# Ranking variants of a minibinder against FliT

The target is the flagellar protein FliT.

Target sequence: MNSSLISYYEAIEKASADMLDAARAGNWDHVIKLEGACVLLISQLKNAARGAALSSDEHQLKSRIMKRVLVNDAEIRHLAEPWLDDLDQILAGRNKTLH

Starting binder sequence: PTIQEEIEALVAGVRKSVARSERMLAEAEAMGSDSARSQDFKKVFNYLISSKKDLIELFEIDQD

A model of the two together, with the target as the first chain:
Amino acid sequence: MNSSLISYYEAIEKASADMLDAARAGNWDHVIKLEGACVLLISQLKNAARGAALSSDEHQLKSRIMKRVLVNDAEIRHLAEPWLDDLDQILAGRNKTLH
Amino acid sequence: PTIQEEIEALVAGVRKSVARSERMLAEAEAMGSDSARSQDFKKVFNYLISSKKDLIELFEIDQD
């Protein structure tokens, strides 16, 4: 079955959207699993890109997908920041809280 | 701004996030000598740093 380069970008976009949904639901185990799939898709895309070129229209679609993936990543990072701040406060002294 | 300019701004944000995560990891290592939660913290930062570096690599290859 032939897969275009755009098909790889579309799969990455879907994985990215699923990751954001999981992060919003607080399901960080799922986020981590989906990121692993996304990393694999990126590796496959790098290999496929060595032997193929995108048309002008495909470059525009790729750019829109790339922006969406990066926006999703930024939102996931933003959702993770309060959790990381909580861990940082725990390290700074919350472990000494009386029970 | 063009879509390319927006993408470049987002990538710059990813780079800054990696730098912040690396700095926070170093601080956690200095502070949490025996904490199990410090080890969980380090694991999460290492994961996030690695995944974000892959996104930057994809963007740089994609520009060619």
């Amino acid at each position: 079955m032939n897969s275009s380069l755009i098909s790889y970008y579309e799969a990455i976009e879907k994985a990215s959207a699923d990751m954001l949904d999981a992060a919003r639901a607080g399901n960080w185990d799922h986020v981590i699993k989906l990121e692993g799939a996304c990393v694999l898709l990126i590796s496959q895309l790098k290999n496929a890109a060595r032997g193929a070129a995108l048309s002008s229209d495909e470059h525009q679609l790729k750019s829109r997908i790339m922006k969406r993936v990066l926006v999703n990543d930024a939102e996931i990072r933003h959702l993770a920041e309060p959790w990381l701040d909580d861990l940082d406060q725990i390290l700074a002294g919350r472990n000494k809280t009386l029970h | 701004p063009t879509i390319q300019e927006e993408i470049e701004a987002l990538v710059a944000g990813v780079r800054k996030s990696v730098a912040r995560s690396e700095r926070m990891l170093a601080e956690a290592e200095a502070m949490g000598s025996d904490s199990a939660r410090s080890q969980d913290f380090k694991k999460v930062f290492n994961y996030l740093i690695s995944s974000k570096k892959d996104l930057i690599e994809l963007f740089e290859i994609d520009q060619d």

All structures and binding outcomes described here are computational predictions, and none has been measured.

Trial 1. The binder mutation I61W ranks about level with the starting design, which remains the parent sequence. Near the end of the binder's second helix, isoleucine lies against target K46, whereas tryptophan meets target A49, a turn further along. The larger side chain trades one contact for another with no apparent gain.

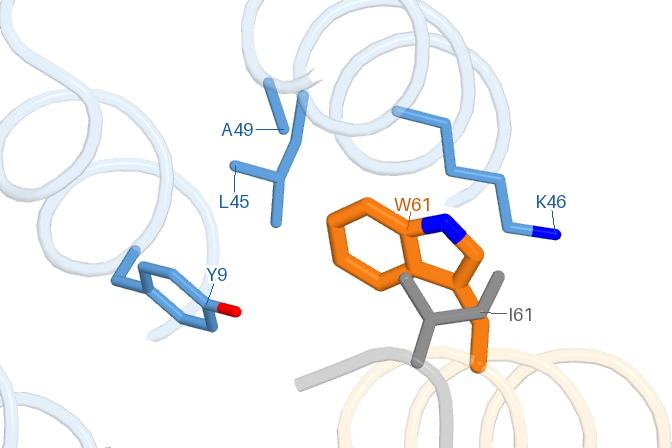
Binder I61W beside target L45, K46 and A49, with the old side chain gray, the new one orange and target residues blue. Dashes in these pictures mark polar contacts in a single prediction; the description keeps to bonds found in a majority of the models.

Trial 2. L10Y and S51R together leave the rank essentially unchanged, and neither is kept. In the first helix, tyrosine holds on to target L70 but exchanges K67 and V71 for D73 and R77. In the second, serine only grazes target E35, while arginine reaches M19 and forms salt bridges with E35 and D73. Binder I7 and V11 lose contacts, however, which may offset the new charge pairing.

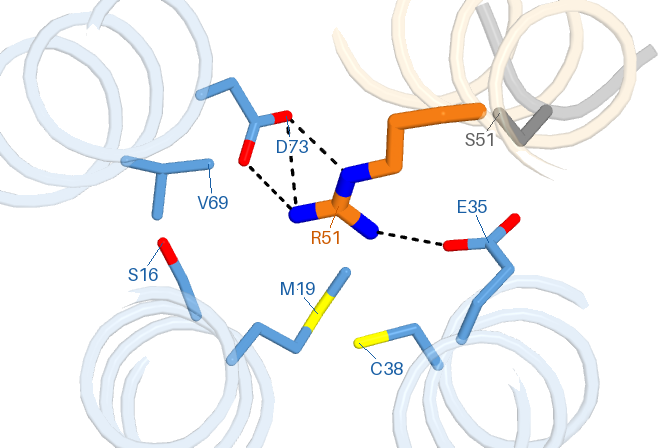
Binder S51R among target M19, E35, C38 and D73.

Trial 3. With R37Y and S38D, the design ranks much like the parent sequence, which stays. Both sit early in the second helix, at the margin of the interface. Arginine brushes target I90, tyrosine brushes target L87, and neither side chain at binder position 38 makes a lasting contact, so there is probably little here to gain or lose.

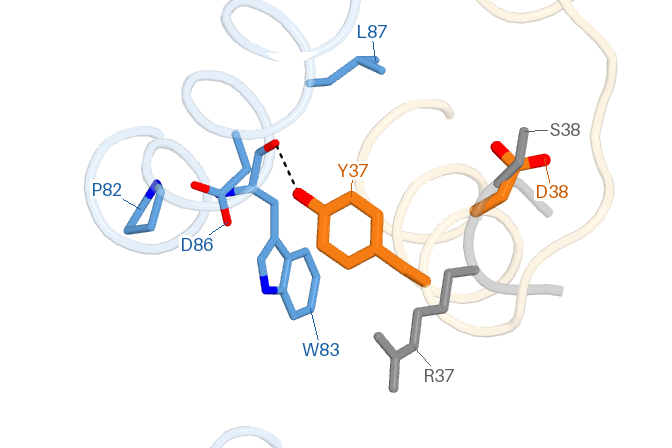
Binder R37Y and S38D near target W83, D86 and L87, with the old binder laid onto the new pose.

Trial 4. Combining Y47M with L55Y makes no real difference to the rank, and both are dropped. In the second helix, methionine gives up the tyrosine's hydrogen bond to the backbone of target I32, but still covers I32 and E35 and adds V31. Binder position 55 meets target D73 as either leucine or tyrosine. The hydrogen bond seems dispensable while the packing survives.

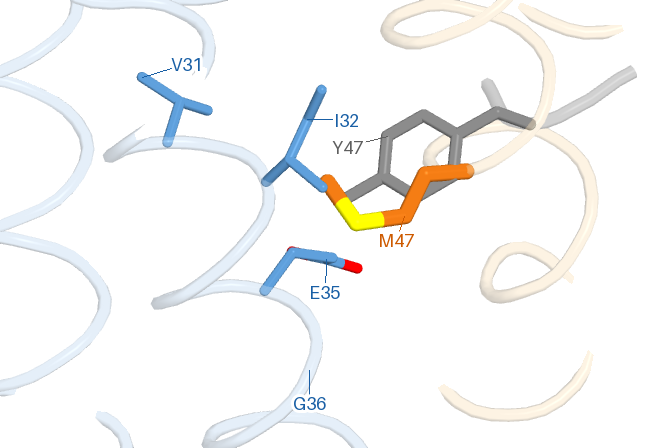
Binder Y47M alongside target V31, I32 and E35.

Trial 5. D62S ranks higher and gives the new parent sequence. At the end of the second helix, aspartate forms a salt bridge with target K62. Serine loses that pairing but stays against the lysine, makes a backbone hydrogen bond with it, hydrogen-bonds to target Y9 and touches target M66. A small, neutral hydroxyl group plausibly fits this partly nonpolar corner better than a carboxylate, which is costly to strip of water.

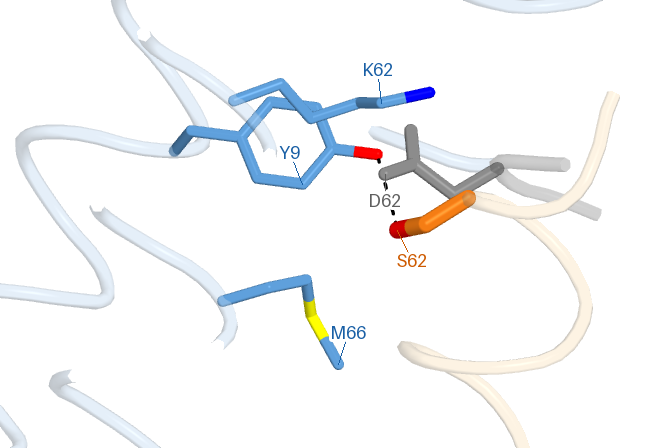
Binder D62S with target Y9, K62 and M66.

Trial 6. The pair E57W and I61Y ranks lower and is set aside. Late in the second helix, glutamate rests on target I42 and pairs with the charge of K46, while tryptophan merely leans on K46. Tyrosine leaves target L45 and K46 for A49. Since I61W makes a similar shift harmlessly in trial 1, the lost salt bridge is the likelier cause, though it is not tested alone.

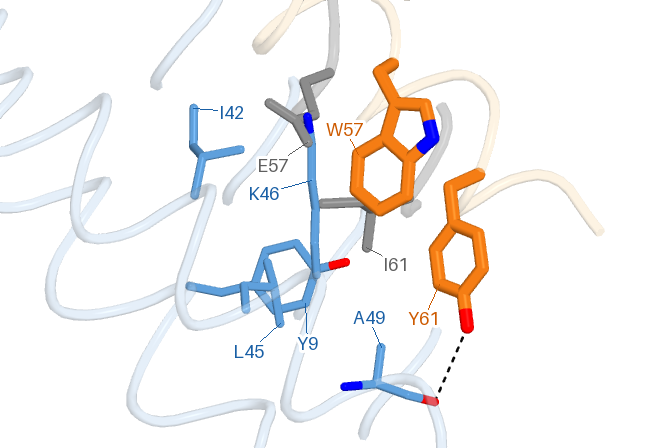
Binder I61Y and E57W near target I42, L45, K46 and A49.

Trial 7. M31R with Y47F ranks on a par with the parent sequence and is not carried forward. Late in the first helix, methionine skims target L87 and L91, whereas arginine contacts L91 and hydrogen-bonds to its backbone. Phenylalanine keeps target V31 and E35, swapping W28 and I76 for M19 and I32. Again, the hydroxyl of binder Y47 looks optional.

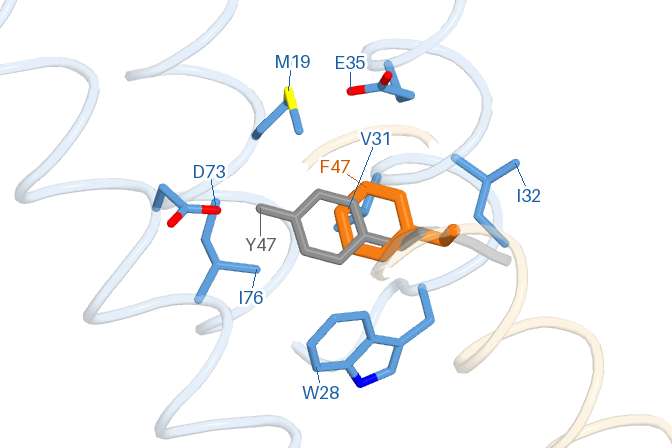
Binder Y47F amid target M19, W28, V31, I32, E35 and I76.

Trial 8. The rank holds steady with F41N and S50Q, so the parent sequence stands. In the second helix, phenylalanine spans target W83, D86, L87 and I90, a patch that asparagine hardly reaches. Glutamine loses the serine's hydrogen bond to target E35. Shedding these contacts without a clear penalty suggests that neither position contributes much to predicted binding.

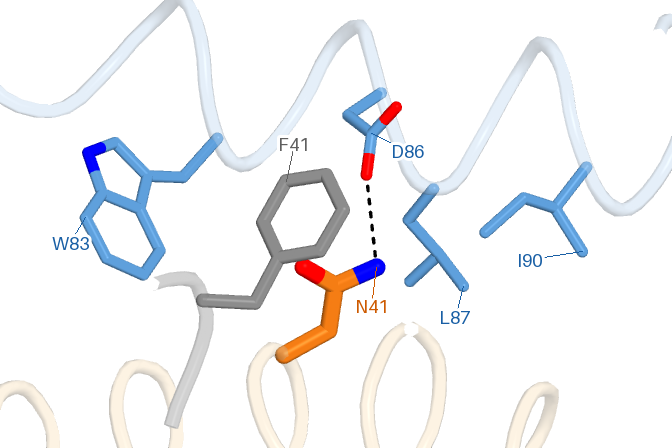
Binder F41N facing target W83, D86, L87 and I90.

Trial 9. V11L plus F41L ranks lower, and neither is retained. Valine in the first helix sits against target L70, which leucine, despite its greater size, scarcely meets. Binder L41 keeps target W83 and L87 but loses D86 and I90. Given the tolerance of asparagine at position 41, suspicion falls on V11L, although the pair cannot be separated.

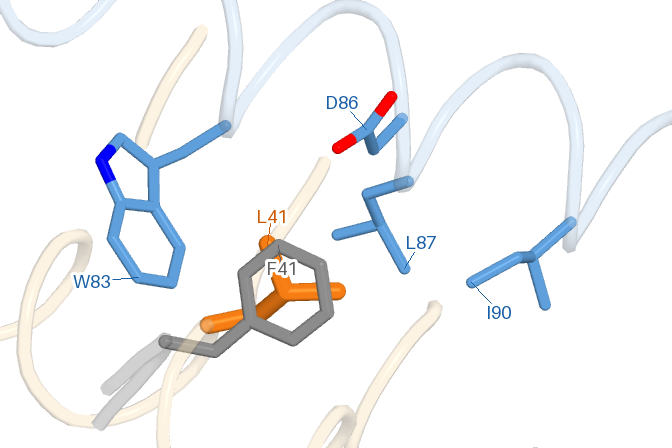
Binder F41L next to target W83, D86, L87 and I90.

Trial 10. A28L and D64Q move the design higher, and both join the parent sequence. In the first helix, alanine has only a glancing contact with target L87, and leucine an equally faint one with target L91. The binder's terminal residue 64 has no stable partner in either form. The contacts do not explain this gain.

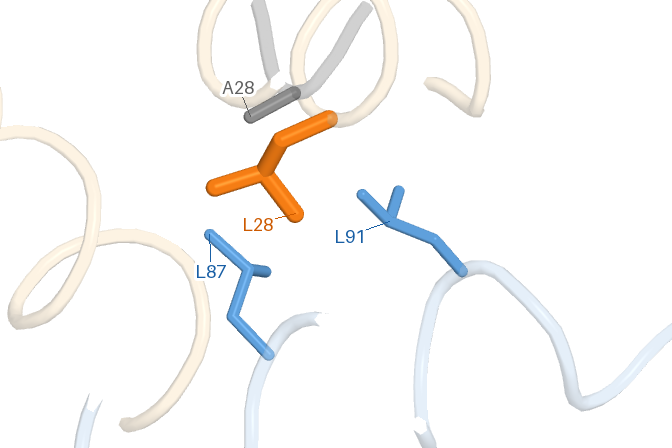
Binder A28L near target L87 and L91, with the old binder superimposed on the new pose.

Trial 11. A variant carrying V14D and S62N ranks lower and is discarded. Valine in the first helix lies loosely by target L70, D73 and R77, and aspartate there brings a negative charge close to that of D73. Asparagine preserves much of the serine's role, with hydrogen bonds to target Y9 and K62 and contact with M66. Repulsion is thus a reasonable explanation, though extra bulk at binder position 62 may also cost something.

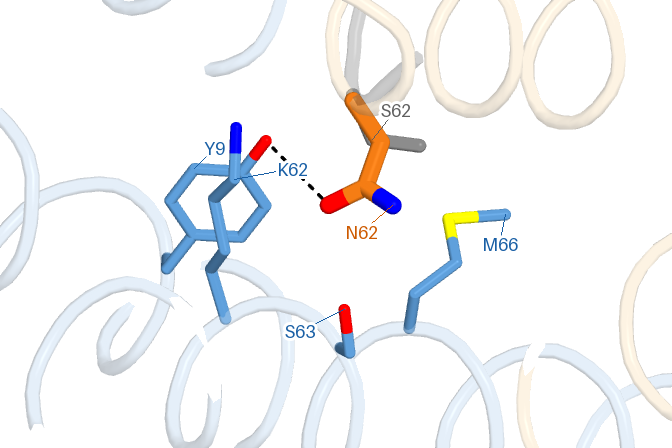
Binder S62N beside target Y9, K62 and M66.

Trial 12. On its own, L10V ranks far lower, leaving the parent sequence in place. Leucine reaches from the first helix to target L70 and V71, while the shorter valine reaches only L70. Binder I3 and I7 also lose target K67, and binder V11 loses target L70. A longer side chain here seems to seat this whole stretch of helix, which would fit the tolerance of tyrosine in trial 2.

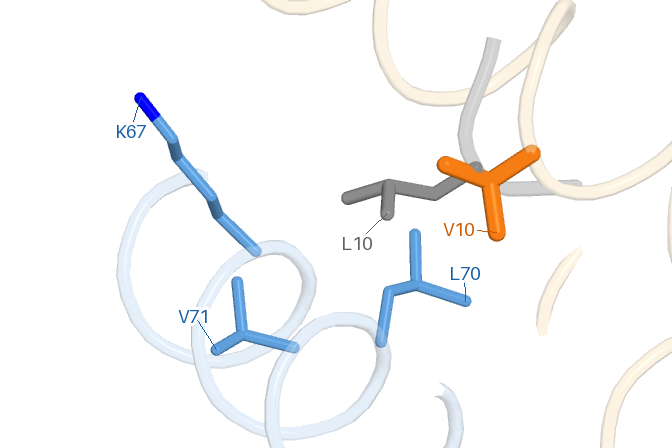
Binder L10V against target K67, L70 and V71.

Trial 13. F45M together with S62E ranks lower, so neither goes forward. In the second helix, methionine covers target L84 and L87, as phenylalanine does. Glutamate still touches target K62 but loses the backbone hydrogen bond and the contacts with target Y9 and M66. This agrees with serine outranking aspartate in trial 5, though a cost from removing the aromatic ring cannot be excluded.

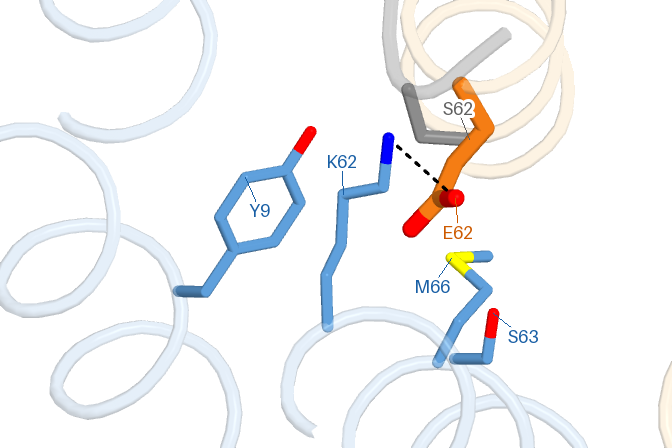
Binder S62E near target Y9, K62 and M66.

Trial 14. F41H and S51Y produce no appreciable change in rank and are not adopted. Histidine retains target W83 but lets go of L87 and I90. Tyrosine extends beyond the serine's contact with target E35 to M19, C38 and D73. As with arginine in trial 2, filling this space brings no net benefit, unless the accompanying mutation masks it.

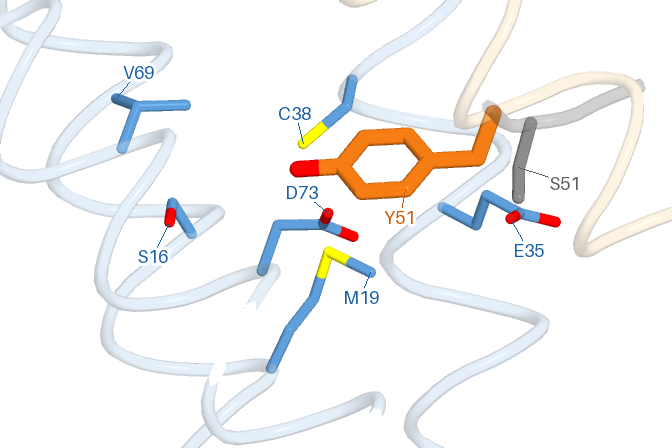
Binder S51Y among target M19, E35, C38 and D73.

Trial 15. With V44L and K52G, both in the second helix, the design ranks far higher and becomes the parent sequence. Valine touches only target W83, whereas leucine spans W28, A80 and W83. Lysine pairs with target D73 but also sits near the positive R77, and glycine removes both interactions. Target R77 now hydrogen-bonds with binder S17 and the backbone of binder L48. Fuller hydrophobic packing and room for the arginine may both help, and neither mutation can be credited alone.

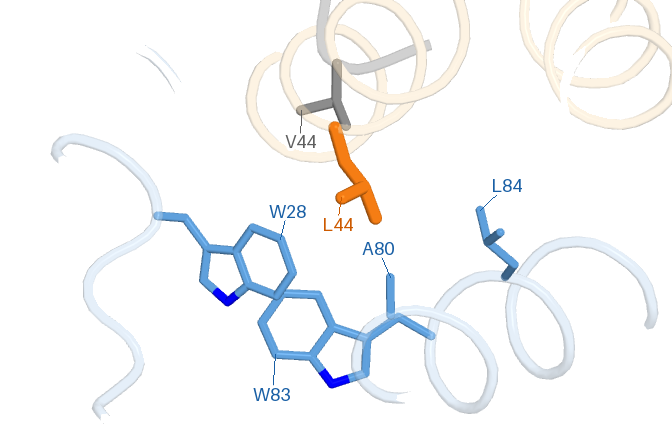
Binder V44L with target W28, A80, W83 and L84.

Trial 16. I7L with F41Q ranks roughly even with the parent sequence, which is retained. In the first helix, leucine keeps target K67 and trades S63 and L70 for M66. Glutamine keeps target L87 but loses W83. One aliphatic side chain apparently substitutes for another, and binder position 41 again accepts a polar residue.

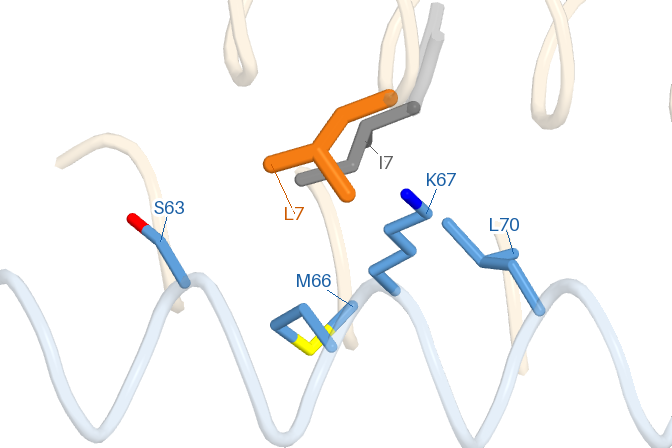
Binder I7L alongside target S63, M66, K67 and L70.

Trial 17. D54E ranks neither clearly higher nor lower and is not kept. Aspartate in the second helix lies near the like charge of target E35. The longer glutamate rests on target V39 instead, and binder S50 gains a hydrogen bond to target E35. The change looks helpful, so the flat result suggests that this particular repulsion costs little.

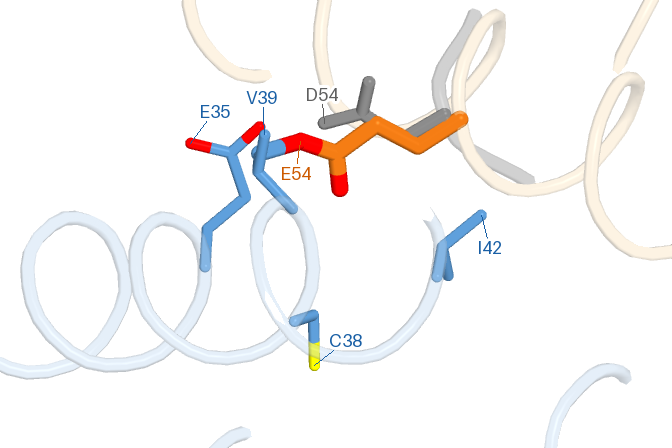
Binder D54E near target E35, C38, V39 and I42.

The best design overall is the one from trial 15. It carries A28L, V44L, K52G, D62S and D64Q, ranks far higher than the start and has a confidently predicted interface.

Final binder sequence: PTIQEEIEALVAGVRKSVARSERMLAELEAMGSDSARSQDFKKLFNYLISSGKDLIELFEISQQ

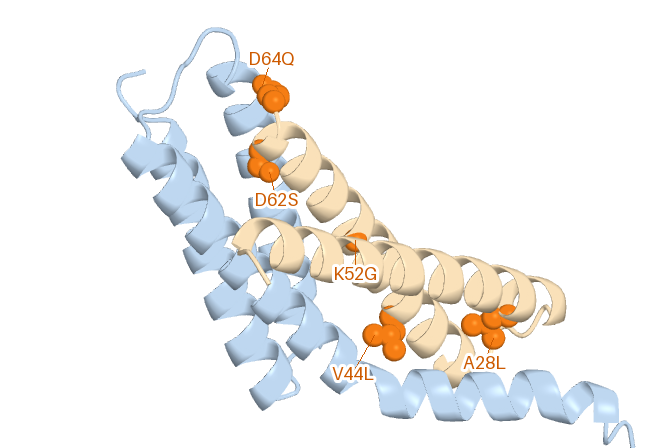
The whole final complex, with the target pale blue, the binder pale orange and side chains that differ from the start as orange spheres.

Against FliT, the predictions favor well-fitted hydrophobic side chains on both binder helices. On the first, L10 has the clearest support, covering target L70 and V71 with binder I3, I7 and V11 packed nearby. On the second, leucine at 44 fills the space between target W28, A80 and W83, and is favored jointly with glycine at 52, beside target R77. Binder F45 meets target L84 and L87, and binder L58 meets target Y9, I12, I42 and M66, although neither is tested alone. Binder position 47 accepts tyrosine, phenylalanine or methionine against target V31, I32 and E35.

Among the binder's polar positions, the predictions favor a small serine at 62, next to target Y9, K62 and M66, and probably glutamate at 57, paired with target K46. They argue most strongly against shortening binder L10 to valine, and also against an acidic residue at 62. On the weaker evidence of paired mutations, it is best to avoid aspartate at binder position 14 near target D73, leucine at 11, and large aromatics at 57 and 61 together. Added bulk at binder position 51 and an aromatic ring at 41 show no clear advantage in predicted binding, despite the contacts they make.